Side-chain edits in a minibinder against a Vibrio PqiC family protein

The target was a PqiC family protein from Vibrio taketomensis, or possibly one domain of it. Its site combined strands, loops and part of a helix, presenting tyrosines and aliphatic side chains alongside charged groups and exposed backbone.

Target sequence: MRYILMVCCLALVACSSQPTSNNQQYLLPDSEQAIVASSKAPLLVIDVELAQYLDVDGIVYRVSDSEVIEAKQNQWAMDLRRQLQNQIVAQLKAKQTQYWPVQLNNALKTQDSDSLVVNIERFNGSYTGDAQVSGEWMLISPEGKIHQVQTFNYAVPLDNEGYAALVKAMSEGLQMVTDEISASF

Starting binder sequence: QSLIAELLDEFLANLNYDSSPPLAAEIFKMADDGNKEEAKAAAELVLKKIDEARAEYKKKKVSDEEREEAEKEFRRIRQMFKMLLDFIDEDDD

Predicted starting complex, target first:
Amino acid sequence: MRYILMVCCLALVACSSQPTSNNQQYLLPDSEQAIVASSKAPLLVIDVELAQYLDVDGIVYRVSDSEVIEAKQNQWAMDLRRQLQNQIVAQLKAKQTQYWPVQLNNALKTQDSDSLVVNIERFNGSYTGDAQVSGEWMLISPEGKIHQVQTFNYAVPLDNEGYAALVKAMSEGLQMVTDEISASF
Amino acid sequence: QSLIAELLDEFLANLNYDSSPPLAAEIFKMADDGNKEEAKAAAELVLKKIDEARAEYKKKKVSDEEREEAEKEFRRIRQMFKMLLDFIDEDDD
């Protein structure tokens, strides 16, 4: 009886020792670069499209040539598509002067403006030890004429361990994409 | 000899990036196939061997440039297997 009570007390202490279901949440880091774009320049409507497997709450990791997994306890704090739109708008405002970038919304669908469509095919960690950022972008006139199409395929090594380092490396890959886009204008 | 044993032997003989991705993929596959404890043990062994090699390398008298390059390589391979272990642990229900 005395040992059963001690075991029960130990079990209660173990149960109360914080079952921590920690869901860590991540944002892509903001660029602190100064805006160089002019609000009087022609609008550029930014439209990000995400491969279906990336349209999930968790950070995605490639475990082989044909397989991915989604992190269960390390998730995007905000919808990844929306984060990418926000980041591309902000980065292009800091990197070029030909356009005033704006994110796509229903009010802007009727504007007579060029569009930048960015198809994200990879935005993930990988068993190869890098962050993968790949896809294509298209510069499109309001009439639907494609002015430019460019593929991108960046692999960024992590400089530290953990999911925060992975997010940083994916953000660095995104900066390479917007560097390329801004240079092509 | 099993594929994972072969890949582990290759990695332990080299302790470099080139031998790392095939081993990492096979450990992920082992965990995904339901052998999580074996996969954890393999990842932990790899991390231990990396840390041991890193400590032994610190004893070498090499140029600052060589030391920096070696440290980069150790960090690169270590983060791969640490991330692998973290994913396996996170998926533990």
């Amino acid at each position: 009886m005395r040992y059963i009570l001690m075991v029960c007390c130990l079990a209660l202490v173990a149960c109360s020792s914080q079952p921590t279901s920690n869901n860590q949440q991540y944002l892509l880091p903001d660029s602190e670069q100064a805006i160089v774009a002019s609000s009087k320049a022609p609008l550029l409507v930014i439209d990000v499209e995400l491969a279906q497997y990336l349209d999930v709450d968790g950070i995605v990791y490639r475990v082989s040539d044909s397989e991915v997994i989604e992190a269960k306890q390390n998730q995007w704090a905000m919808d990844l598509r929306r984060q990418l739109q926000n980041q591309i708008v902000a980065q292009l405002k800091a990197k070029q002067t030909q356009y005033w970038p704006v994110q796509l919304n229903n009010a802007l669908k009727t504007q007579d403006s060029d569009s930048l469509v960015v198809n994200i095919e990879r935005f993930n960690g990988s068993y190869t030890g890098d962050a993968q950022v790949s896809g294509e972008w298209m510069l499109i006139s309001p009439e639907g004429k494609i002015h430019q199409v460019q593929t991108f395929n960046y692999a960024v090594p992590l400089d530290n361990e953990g999911y925060a380092a992975l997010v940083k490396a994916m953000s660095e890959g995104l900066q390479m994409v917007t560097d390329e886009i801004s240079a092509s204008f | 000899q099993s594929l994972i044993a072969e890949l582990l032997d290759e990695f332990l003989a080299n302790l470099n990036y080139d031998s790392s991705p095939p081993l990492a993929a096979e450990i992920f596959k082992m965990a995904d196939d339901g052998n999580k404890e074996e996969a954890k043990a393999a990842a932990e062994l790899v991390l231990k061997k990396i840390d041991e090699a890193r400590a032994e390398y610190k004893k070498k008298k090499v140029s600052d440039e060589e030391r920096e390059e070696a440290e980069k390589e150790f960090r690169r391979i270590r983060q791969m297997f640490k991330m692998l272990l973290d994913f396996i642990d996170e998926d533990d229900d």

The 93-residue binder met this site with helices 2 and 4. Each round made an edit to the best design so far, called the template. All structures and outcomes were predicted, and none had been tested by experiment.

Round 1 introduced M80Y, which was flagged as probably binding far more loosely than the template. Met80, in binder helix 4, had rested against the target's Thr128 and Gly129, and with tyrosine there was no reliable model of the complex. A rigid ring may have been too bulky for a place so near the target backbone. Met80 was retained.

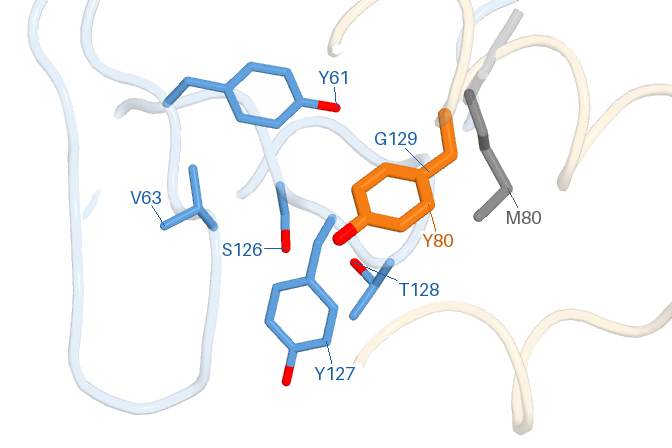
M80Y near target Tyr127, Thr128 and Gly129, with the old side chain in gray, the new one in orange and target residues in blue. In every panel, a dashed line is a polar contact in that particular model; the text counts only contacts that most of the models share.

For F87T, in round 2, the predicted verdict was a severely impaired binder. Phe87, further along helix 4, had lain against the target's Tyr61, Ile69, Ala71 and Tyr163. The threonine variant could not be placed with confidence, perhaps because a small, partly polar side chain covered this hydrophobic patch poorly. The edit was discarded.

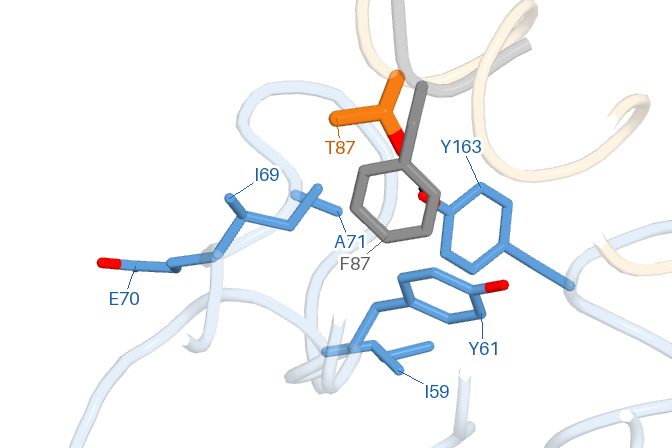
F87T with target Tyr61, Ile69, Ala71 and Tyr163.

The round 3 edit, Y17F, was predicted to strongly disfavor complex formation. Tyr17, in binder helix 2, had formed a hydrogen bond to the backbone of target Thr128. Phenylalanine lacked only the hydroxyl, yet its binding arrangement was uncertain, suggesting that this bond helped position the binder. Tyrosine stayed.

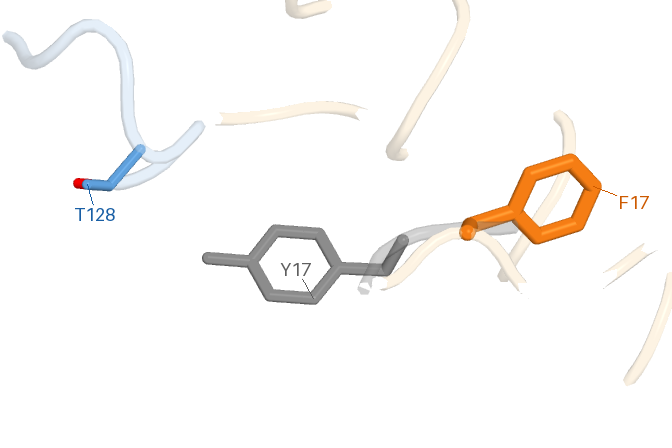
Y17F near target Thr128, with the variant laid onto the earlier design's pose.

Round 4 compared R78K with the template, and the computed outcome was sharply negative for binding. Arg78, in helix 4, had lain against target Glu161 and formed a salt bridge with it. Lysine preserved the charge but gave no dependable complex. Arginine's longer reach and broad guanidinium group may have been needed to engage the carboxylate, and it was kept.

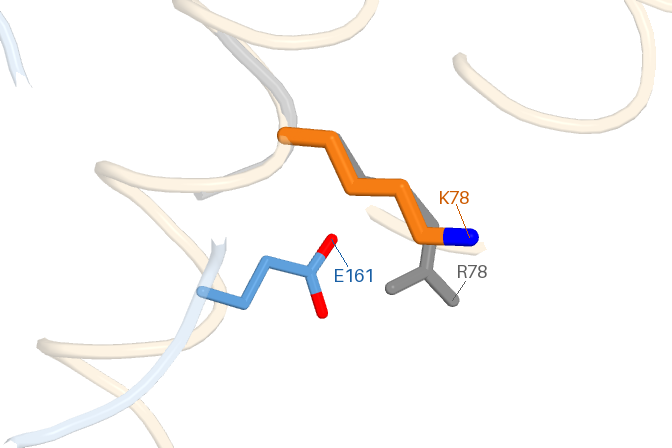
R78K near target Glu161, with the variant laid onto the earlier design's pose.

The result of E90Q, in round 5, was much poorer predicted binding. Glu90, late in helix 4, had touched the target's Ala71 and Gln73 and made hydrogen bonds to Asn74 and the backbone of Lys72 and Gln73. Glutamine left the binder without a well-defined placement. Since an amide is neutral and trades an acceptor oxygen for a donor, this loop seemed to want a carboxylate. The edit was dropped.

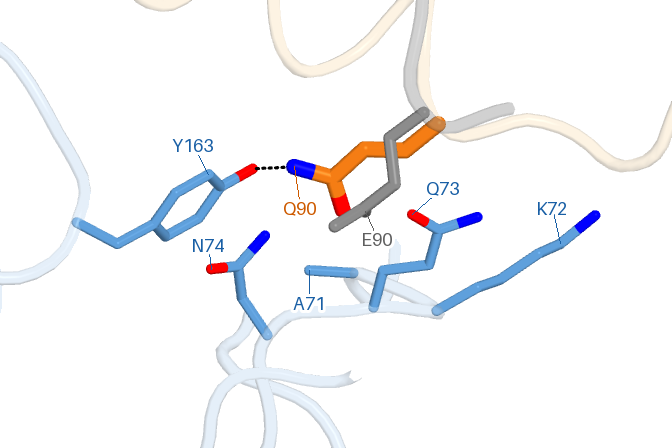
E90Q beside target Ala71, Lys72, Gln73 and Asn74.

In round 6, E90L was flagged as a probable large loss of affinity. Leucine's side chain could make none of the hydrogen bonds that Glu90 had formed with the target loop, and again no trustworthy complex emerged. Hydrophobic bulk was apparently no substitute for the acid, so the starting design remained the template.

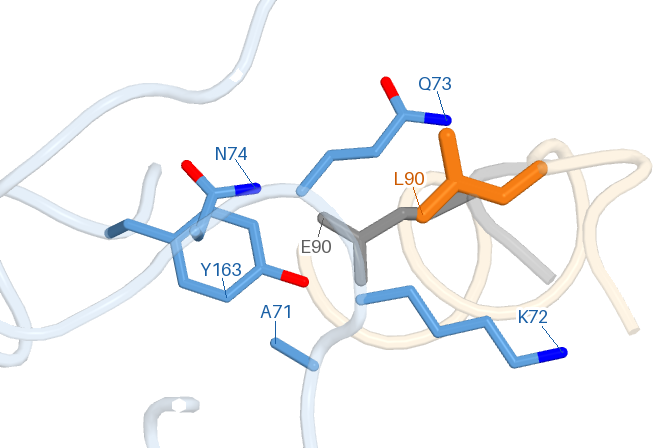
E90L near target Lys72, Gln73 and Asn74, with the variant laid onto the earlier design's pose.

Round 7 tested A24F, and the predicted verdict was a greatly improved binder. Ala24, in helix 2, had only grazed target Tyr127, whereas phenylalanine reached Tyr61, Val63 and Tyr127. The ring probably filled an underused hydrophobic space. This apparently outweighed losses elsewhere, as binder Phe28 gave up Tyr61 and Tyr127, and binder Met83 gave up Leu166. The A24F variant became the template.

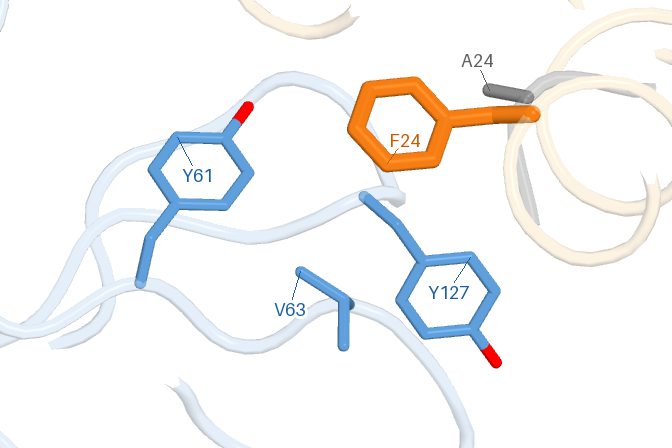
A24F with target Tyr61, Val63 and Tyr127.

P21E, in round 8, was expected to hinder complex formation severely. Pro21, in helix 2, had sat against the target's Tyr127 and Thr128, while glutamate touched only Tyr127. Binder Arg76 gained a hydrogen bond to the Thr128 backbone and Met80 reached Tyr127, but Tyr17 lost its bond to Thr128, Phe24 left Tyr61, and Ala25 left Tyr127. A flexible, charged side chain seemed a poor replacement for the compact proline ring, which stayed.

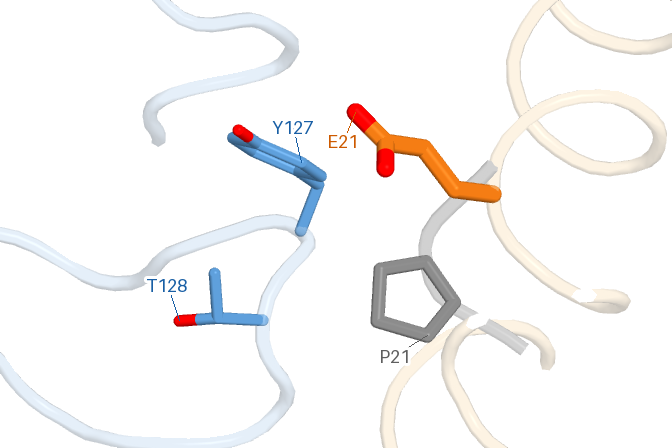
P21E beside target Tyr127 and Thr128.

Round 9 set A25V against the template, with a computed outcome that was positive for binding. In helix 2, Ala25 had contacted only target Tyr127. Valine kept that contact and added Ser64, although binder Pro21 lost touch with Thr128. The extra methyl groups plausibly made the fit snugger, and the template became A24F/A25V.

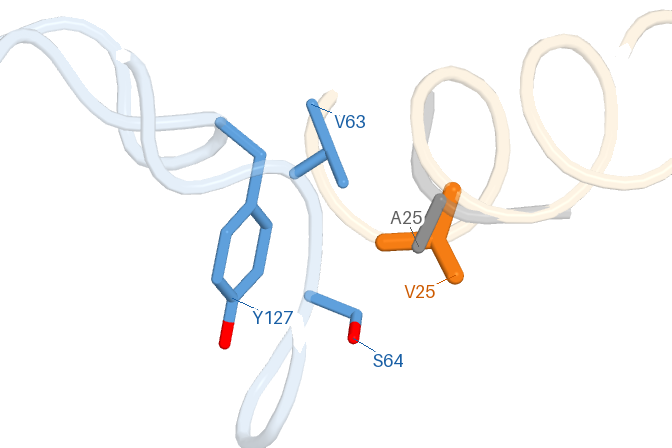
A25V with target Val63, Ser64 and Tyr127.

In round 10, P21D came out with far poorer predicted binding. Proline had contacted target Tyr127, and aspartate touched both Tyr127 and Thr128, but the binder shifted on the target. The added contact did not explain the decline. As with glutamate, losing proline's rigidity or placing a charge against the aromatic ring may have been responsible. The edit was rejected.

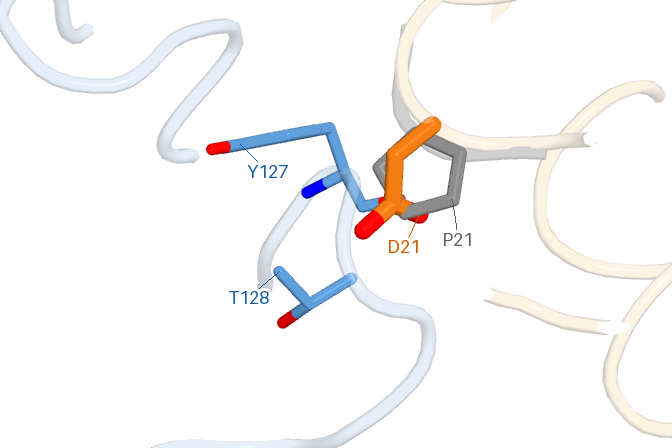
P21D near target Tyr127 and Thr128, with the old binder laid onto the new pose.

M83L, the edit in round 11, was marked as probably looser in binding than the template. At this helix 4 position, methionine and leucine both contacted the target's Tyr61, Gly162 and Tyr163, so the contacts gave no explanation. The unbranched methionine may simply have conformed better to the surface, and it was retained.

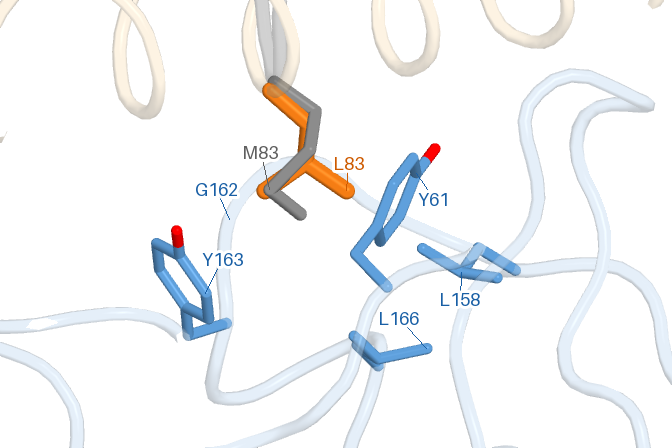
M83L among target Tyr61, Leu158, Gly162, Tyr163 and Leu166.

For F28Y, in round 12, the prediction was an essentially equivalent binder. Tyrosine preserved the packing of this helix 2 residue against the target's Val63 and Ile69 and added a hydrogen bond to Glu67. Such a bond may do little more than replace those both groups would make with water. The template kept Phe28.

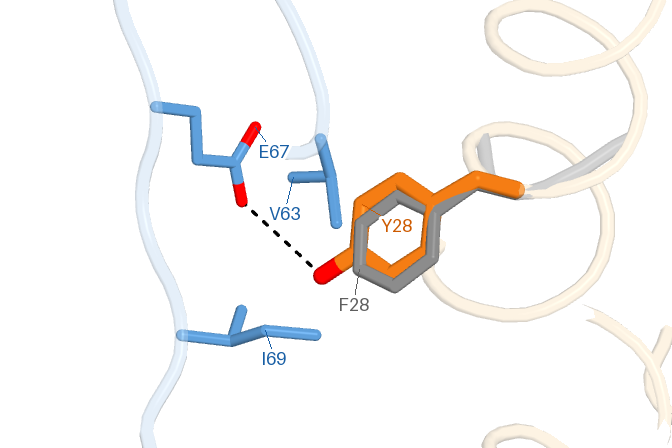
F28Y with target Val63, Glu67 and Ile69.

Round 13 revisited P21E, now alongside Val25, and the edit was predicted to disfavor complex formation, plainly though less severely than before. Glutamate added target Thr128 to proline's contact with Tyr127, and binder Arg76 bonded to the Thr128 backbone and touched Gly129. Once more, however, binder Tyr17 lost its hydrogen bond to Thr128. Together with round 3, this suggested a bond that was hard to replace. Pro21 stayed.

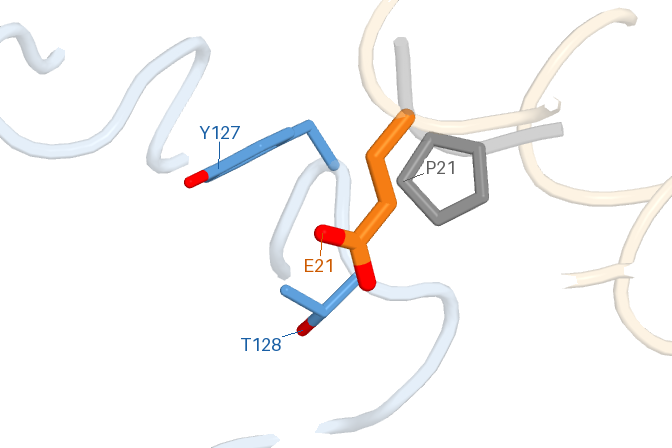
P21E in the A24F/A25V template, beside target Tyr127 and Thr128.

Round 14 compared D93H with the template, and the computed outcome was flat for binding. Asp93, in the binder's terminal loop, had no consistent contact with the target, and histidine merely brushed Gln73. The position was probably too peripheral to matter much, and the edit was not adopted.

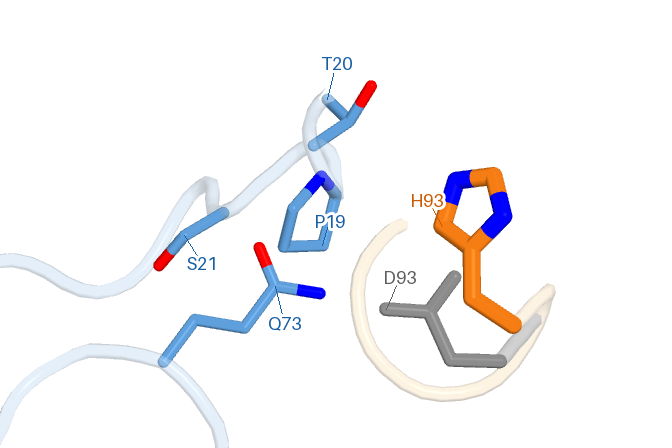
D93H with target Pro19, Thr20, Ser21 and Gln73.

The result of F87I, in round 15, was improved predicted binding. In this template Phe87 contacted the target's Tyr61 and Ile69, and isoleucine did the same, while binder Glu90 gained a hydrogen bond to the Gln73 backbone. A more compact side chain may have let helix 4 settle against that loop. Threonine, tried on the starting design, was also branched but smaller and more polar, so the patch seemed to need hydrophobic bulk without requiring a ring. F87I was carried forward.

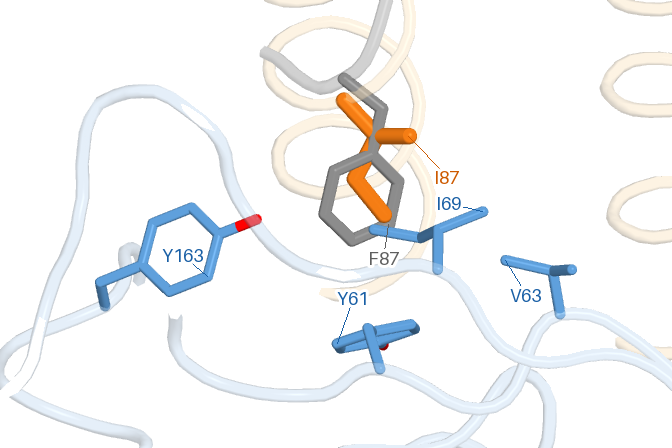
F87I with target Tyr61, Val63, Ile69 and Tyr163.

In round 16, E90D was judged probably indistinguishable from the template in binding. Aspartate kept the hydrogen bonds to target Asn74 and the backbone of Lys72 and Gln73, added packing against Ala71 and Lys72, and bonded to Gln73 through its own backbone. Binder Asp92 also made a backbone bond to Gln73, while Phe24 lost Val63. Set beside the earlier glutamine and leucine variants, this suggested that the carboxylate mattered more than its reach. Glu90 was retained.

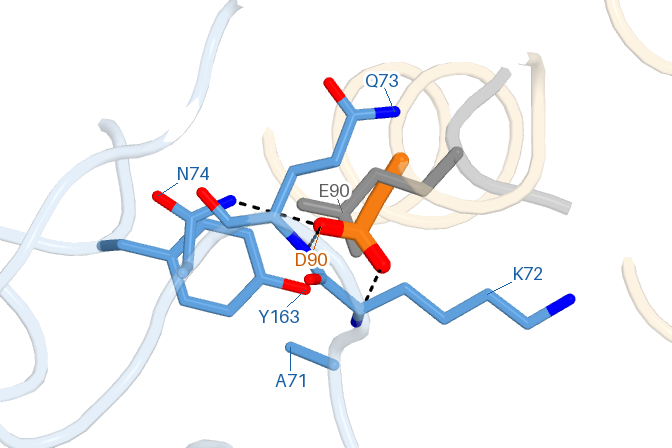
E90D beside target Ala71, Lys72, Gln73 and Asn74.

The best design overall was A24F/A25V/F87I. It had a confidently modelled interface and was predicted to bind far better than the starting design.

Final binder sequence: QSLIAELLDEFLANLNYDSSPPLFVEIFKMADDGNKEEAKAAAELVLKKIDEARAEYKKKKVSDEEREEAEKEFRRIRQMFKMLLDIIDEDDD

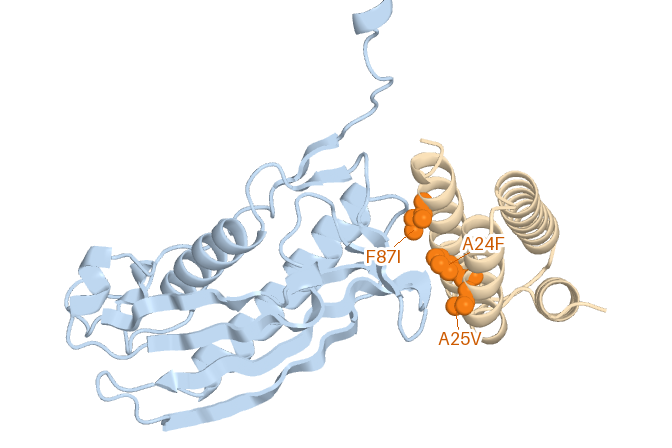
The whole final complex, with the target in pale blue, the binder in pale orange and the side chains that differ from the start as orange spheres.

Overall, the predictions favored close hydrophobic coverage of the target's Tyr61, Val63, Ile69 and Tyr127. On binder helix 2, that meant a large aromatic residue at position 24, valine at 25, proline at 21, and either phenylalanine or tyrosine at 28. On helix 4, it meant isoleucine at 87 and flexible methionines at 80 and 83, the former against target Thr128 and Gly129 and the latter against Tyr61, Gly162, Tyr163 and Leu166.

Around this core, the predictions favored a hydroxyl at binder position 17 for the Thr128 backbone, arginine at 78 for Glu161, and an acid at 90 for the target's Lys72 to Asn74 loop. Binder Gln79 also bonded to the Gly129 backbone, Lys82 lay against Glu161, and Asp91 paired with Lys72, but these were never varied, nor was Asp32, which sat near the like charge of target Glu67. The changes to avoid, by the same predictions, were acids at 21, a bulky ring at 80, leucine at 83, a small polar residue at 87, neutral residues at 90, and even the conservative-looking swaps of phenylalanine at 17 and lysine at 78.